The target is the regulatory protein RecX from Chlamydiia.

Target sequence: MNIEIIDNKGFSEIWVDGELWKEFHRRLYKNYLREILRCQSKKELRDLLLRADVKIARGVVYKLLALKGYLKSELRAKLKRYKIAIEAIEKILDECEKLGYLDDQREGKLFIARQKRRGLGPQMIAYKLQQKAPELKEMVRERVTDEEQRETIKKWIEKKTKKDDINDIKVKERLYRFLRGKGFDDHLIRQELFTP

Starting minibinder: GLEMLNAILDAIANFFAEEETLSAPGPLSKEEKEENKRKFKAIAEEAKKEIVKGGEYKTMSPSEVLRLSYRTVAKLAQ

Predicted structure:
């Protein structure tokens, strides 16, 4: 078995008998290179690379979680960019979830709360959450009430207009388009803009 | 609770011990690796005292306790 390591711009490649086996971030793998080159079988190499990937993934995830909370999908994407094998990624994400270091329900609630504070309506919040954790978009309907929407709509109207301008139909039409763009329910926007 | 804090600090101590072993210029002996484990276990015990004294961990999620624990151990390891 012939093992070759070839360096490319920031990433290295492991070739076994002329076949590409693994790409890896050179800095993260520097302490495994000698052991890799000493492997005598494909099974030994596969087992070593998986063990290394698990160790590296755990270290990366702990450092990231020390900074802030994450959704599983966000960490999965970050780990894939380090060329970590999907088996190692899923092992570490499951481990962190079982230990409570990852909690997509909690992070989804926090995400929704932040978007509400930014003045977004439930349709825009659901759209953004769809990009990160599609399984959580149903949570938006539970956590953004009609009364909260009305309150936020009123704040936008005050911020975007002076009282004298609110009666102008062109002002109301501009606000309508703005509020629809923020993702509020149509009937609630109309209620606030067009009801005496 | 305190059980969650202990488990988190144990995991953090093991993480830092492994990082120190990996940062060495060459392979470490079994005894040198065990010394790293003892070093960070002691640092984690000191971190536990600081965190318990503050008391805020009691209302924190496991992820928040992880962040607090990591930062405290990192600070004491300097």

All structures and binding outcomes described here are predictions, with no experimental measurements behind them.

Round 1 makes the mutation S23A in the binder's first helix, where the serine has no steady contact with the target. Predicted affinity is higher, and the variant becomes the working design. The alanine only grazes target K30, so contacts explain little; its greater tendency to form a helix may help.

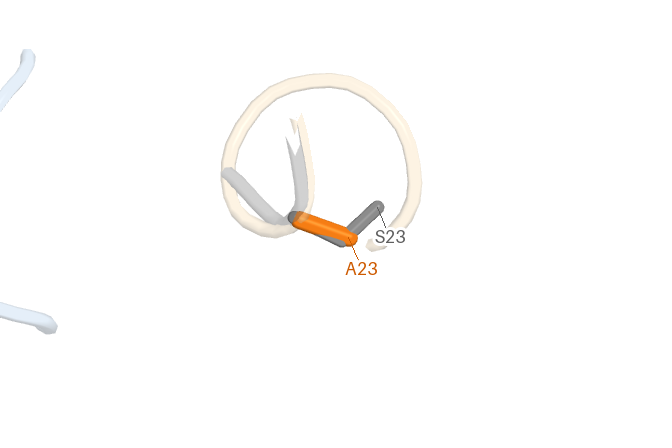
S23A, with the old binder laid onto the new pose and the old side chain gray and the new one orange; target residues, blue in close-ups, are too distant to be drawn here. Dashes in these pictures mark polar contacts in a single prediction; the description keeps to bonds found in a majority of the models.

Round 2 tries A11N, also in helix 1, where the alanine lightly brushes target Y62. Computed binding goes up, and the mutation is kept. N11 forms a hydrogen bond to target Y101, a plausible source of the gain, since alanine's methyl group cannot make one. Other shifts may contribute: binder E19 gains a salt bridge with target K63, and the backbone hydrogen bond of binder L22 moves from target K30 to N31. Binder A24 also loses its backbone bond to target K30, and binder P62 its packing against target Y101.

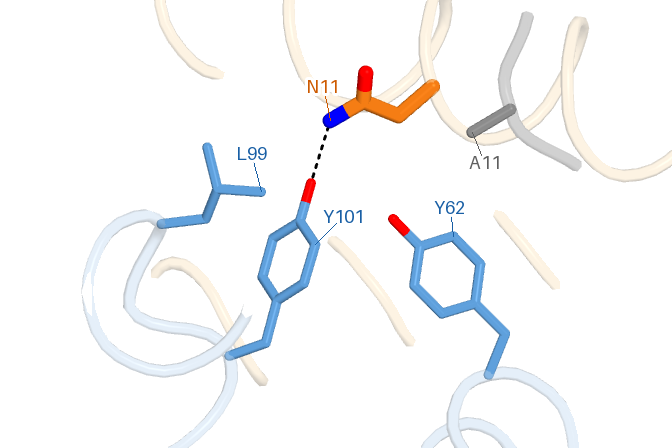
A11N beside target Y62, L99 and Y101.

Round 3 moves to helix 3 with R67H. The arginine hydrogen-bonds to the backbone of target L65 and lies against target A66 and K68. Predicted affinity is far lower, so R67 stays. The variant cannot be placed on the target with confidence, which leaves its contacts unknown. Histidine, shorter and usually uncharged, probably cannot match arginine's reach to the target backbone.

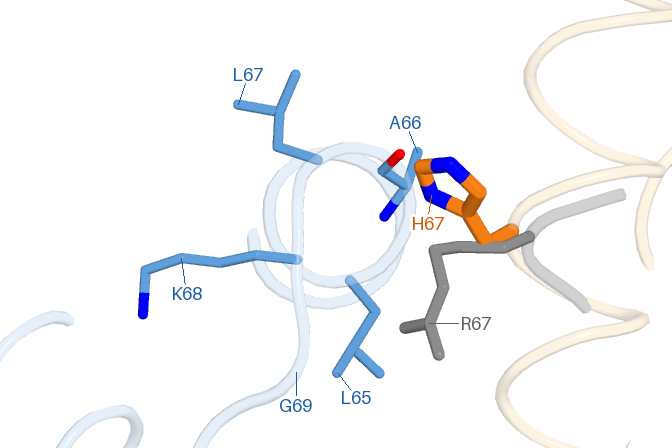
R67H with the target stretch from L65 to G69.

Round 4 combines L22A+R71Q. Binder L22 makes its backbone hydrogen bond to target N31, while R71, in helix 3, hydrogen-bonds to the backbone of target A66 and L67. Computed binding is about the same, and neither mutation is kept. A22 retains the bond to N31, and Q71 still bonds to A66, though not to L67. A backbone bond needs no particular side chain, and glutamine remains a hydrogen-bond donor, which may explain the tolerance.

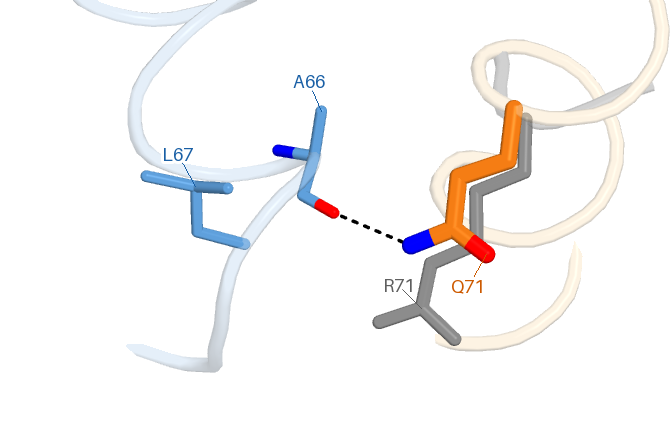
R71Q next to target A66 and L67.

In round 5, R71L replaces the same arginine, with its bonds to the backbone of target A66 and L67. Computed binding goes down, and the working design keeps R71. Leucine makes only glancing contact with A66. Its hydrocarbon side chain offers nothing to a backbone carbonyl, so the comparison with glutamine suggests that donating a hydrogen bond matters more here than carrying a charge.

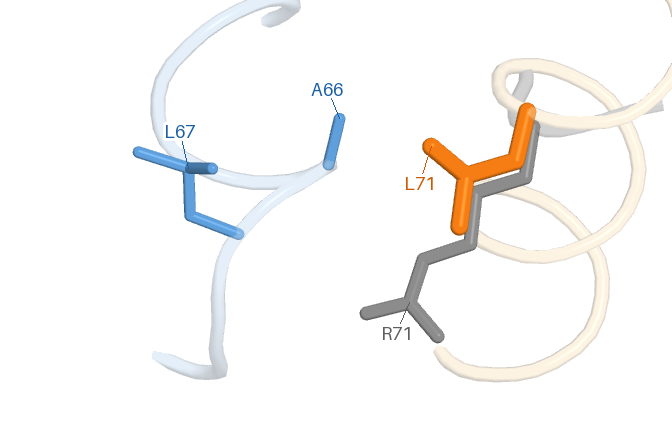
R71L next to target A66 and L67.

Round 6 tests E19L in helix 1, where the glutamate forms a salt bridge with target K63. The result is lower predicted affinity, and the mutation is dropped. Leucine finds no lasting partner on the target. The likely cost is the lost charge pair, for which nothing in this variant appears to compensate.

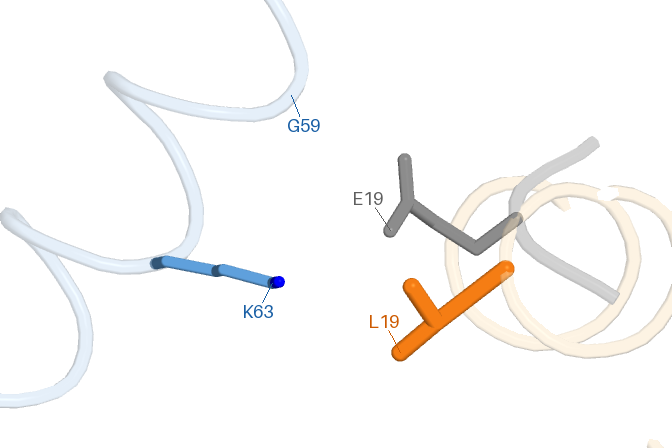
E19L with target G59 and K63.

Round 7 brings D10E+L66F. D10, in helix 1, has no steady target contact, while L66, in helix 3, rests against target L65 and Y101. Computed binding goes up sharply, and both mutations enter the working design. E10 still has no regular partner, but F66 keeps the leucine's contacts and adds target Y62. Elsewhere, binder F15 trades packing against target K63 for R58, binder L22 settles against target Y32, and binder S63 gains a backbone-to-backbone hydrogen bond with target G100. An aromatic ring filling the space beside the target's tyrosines is the likelier explanation, although neither mutation is tested alone.

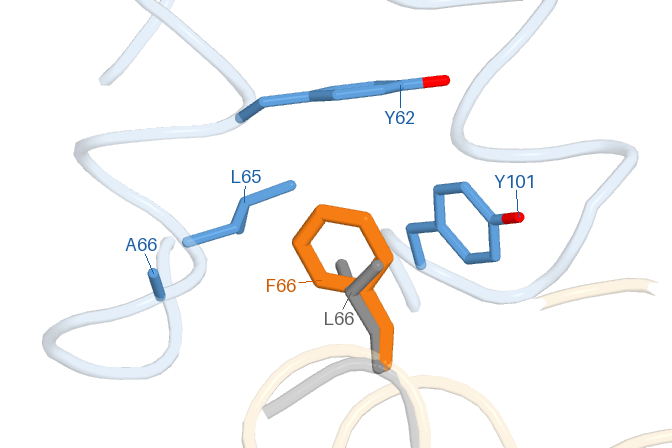
L66F among target Y62, L65, A66 and Y101.

Round 8 introduces A23E+P25E at the end of helix 1 and in the following loop. A23 just brushes target N31, as P25 does target R34. Predicted affinity is essentially unchanged, and the pair is set aside. E23 still skims N31, and E25 has no steady contact. Both positions seem too peripheral for the new charges to find a partner.

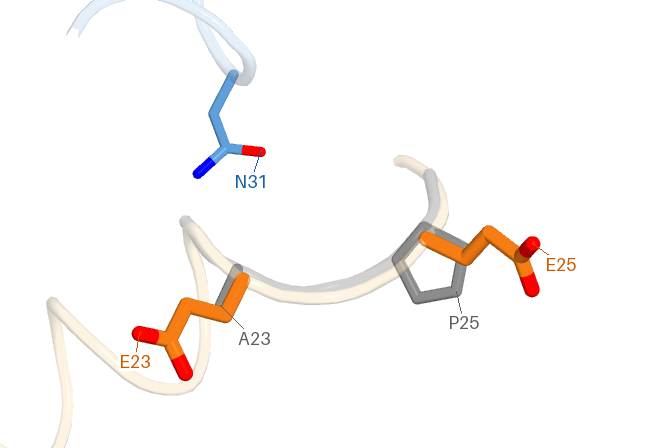
A23E+P25E, shown with target N31.

Round 9 pairs G54A+R71Q. G54, in helix 2, makes no consistent contact with the target, whereas R71 bonds to the backbone of target A66 and L67. Computed binding holds level, so the working design stays as it is. A54 picks up no contact, and Q71 again keeps only the bond to A66. This fits the idea that a neutral donor can serve at position 71.

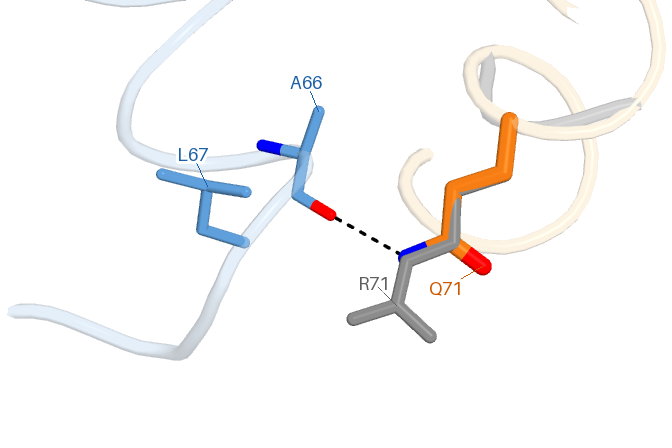
R71Q with target A66 and L67.

The mutation in round 10 is S61Q, in the loop before helix 3, where the serine lies against target R106. There is no real change in predicted affinity, and S61 is retained. Glutamine rests against the same arginine, apparently gaining little from its extra length. Binder P25 acquires a backbone hydrogen bond to target R34, without evident benefit.

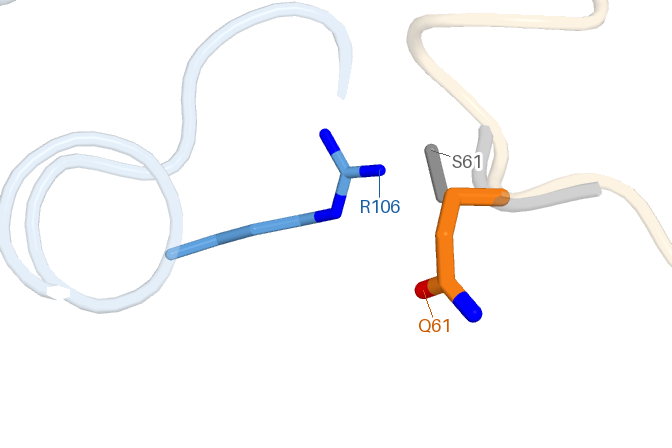
S61Q beside target R106.

Round 11 tries L22F. The leucine hydrogen-bonds through its backbone to target N31 and leans on target Y32. Computed binding stays about where it was, and the mutation is not carried forward. Phenylalanine preserves these interactions and also packs against target N31 and K55, while binder F15 loses its contact with target R58. The gains and the loss may cancel; added contacts alone do not guarantee a better design.

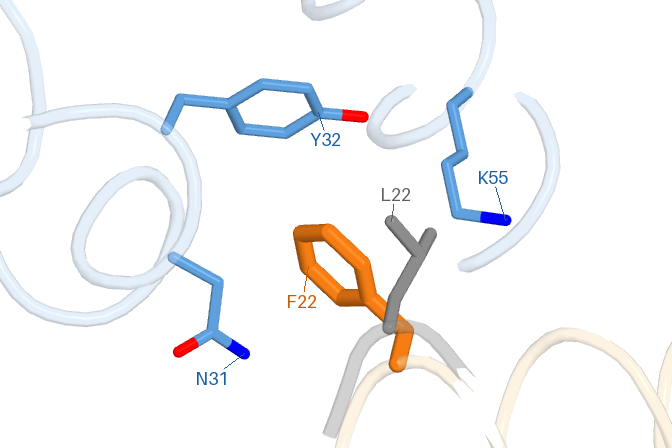
L22F among target N31, Y32 and K55.

Round 12 changes helix 3 with R67Y+Y70D. In the working design, R67 hydrogen-bonds to the backbone of target L65 and K68 and lies along A66 and K68. Binder Y70 sits against target Y62, K63 and A66. Computed binding goes down steeply, and both mutations are discarded. No reliable model of the bound variant emerges. Tyrosine probably cannot reproduce arginine's backbone bonds, and aspartate puts a small charged group where a broad ring was. The damage cannot be divided between them, though round 3 shows that replacing R67 alone can be very costly.

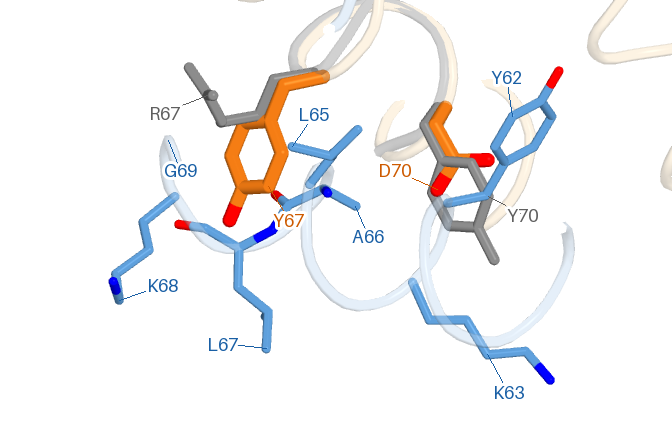
R67Y+Y70D laid onto the earlier design's pose, with target Y62, K63 and L65 through G69.

Round 13 makes L22E, again replacing the leucine that touches target Y32 and bonds through its backbone to target N31. Predicted affinity is much the same, so leucine remains. Glutamate keeps the backbone bond and exchanges the Y32 packing for a salt bridge with target K55, while binder Y70 loses contact with target K63. Every side chain tried at position 22 preserves the backbone bond, which may be why the position is so permissive.

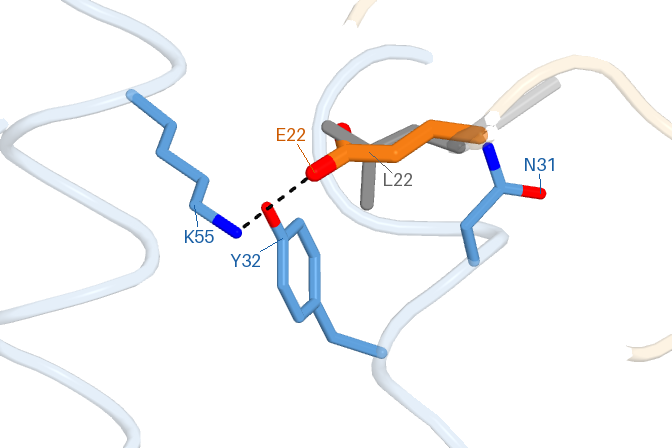
L22E among target N31, Y32 and K55.

Round 14 tests E19L+P62R. E19 pairs with target K63, and P62, at the start of helix 3, sits against target G100. Computed binding hardly moves, and neither mutation is adopted. L19 again lacks a steady contact, while R62 keeps the packing against G100. Binder P25 gains a backbone bond to target R34, and binder Y70 comes away from target K63. E19L alone was harmful in round 6, so either P62R compensates or the interface formed in round 7 depends less on the salt bridge. The contacts do not settle which.

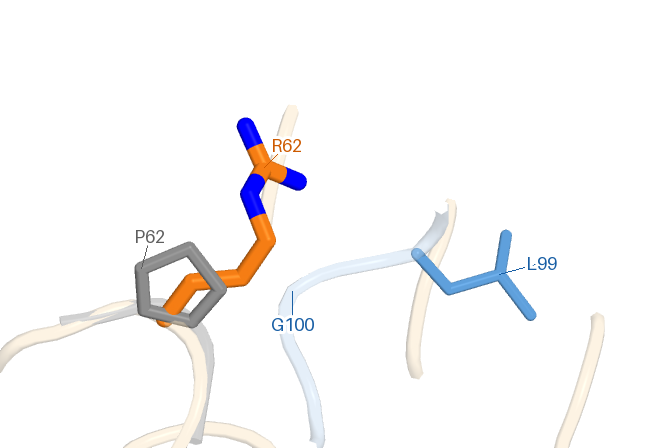
P62R beside target L99 and G100.

Round 15 applies P25E+E32Q. The loop proline grazes target R34, and E32, in helix 2, has no stable target contact. Predicted affinity is comparable to that of the working design, which is left unaltered. Neither new residue engages the target steadily, probably explaining the small effect, and binder Y70 again loses its packing against target K63.

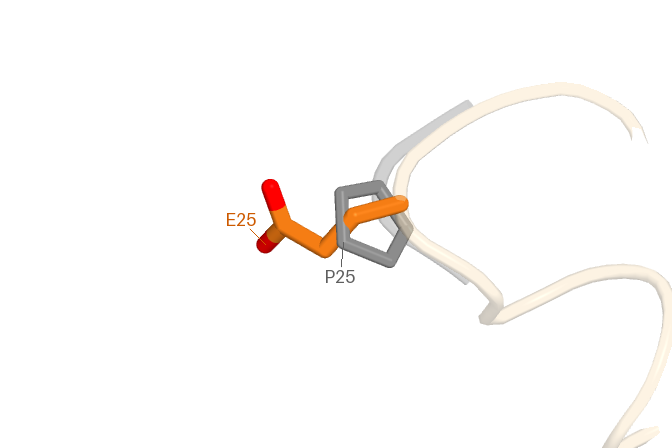
P25E, with no target residue near enough to be drawn.

The best design overall is the one from round 7, carrying D10E+A11N+S23A+L66F. Its predicted affinity is far higher than that of the start, and its interface is modelled with confidence.

Final sequence: GLEMLNAILENIANFFAEEETLAAPGPLSKEEKEENKRKFKAIAEEAKKEIVKGGEYKTMSPSEVFRLSYRTVAKLAQ

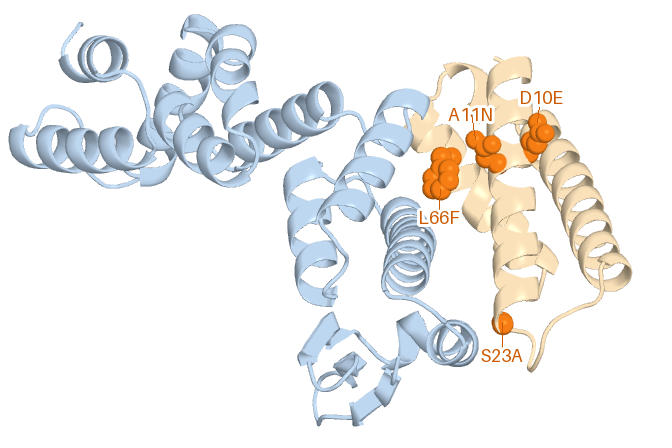
The whole final complex, with the target pale blue, the binder pale orange and the side chains that differ from the start as orange spheres.

Against RecX, the predictions favor a binder whose third helix combines aromatic packing with hydrogen bonds to the target backbone. Binder F66 lies against target Y62, L65 and Y101, and binder Y70 against target Y62, K63 and A66, although neither ring is tested in isolation. Position 67 favors arginine, which reaches the backbone of target L65 and K68. Position 71 favors a donor, arginine or glutamine, for the backbone of target A66.

On helix 1, the predictions favor asparagine at 11 to bond with target Y101, alanine over serine at 23, and glutamate at 19 opposite target K63, though that salt bridge's value appears to depend on context. Binder I8, F15 and S63 add packing, and binder E18 and E64 pair with target K55 and R106 respectively, but none of these is varied. Binder positions 22, 25 and 61 accept the substitutions tried without predicted gain. The changes to avoid are replacing R67, alone or together with Y70, putting leucine at 71, and removing the charge at 19 with nothing to compensate.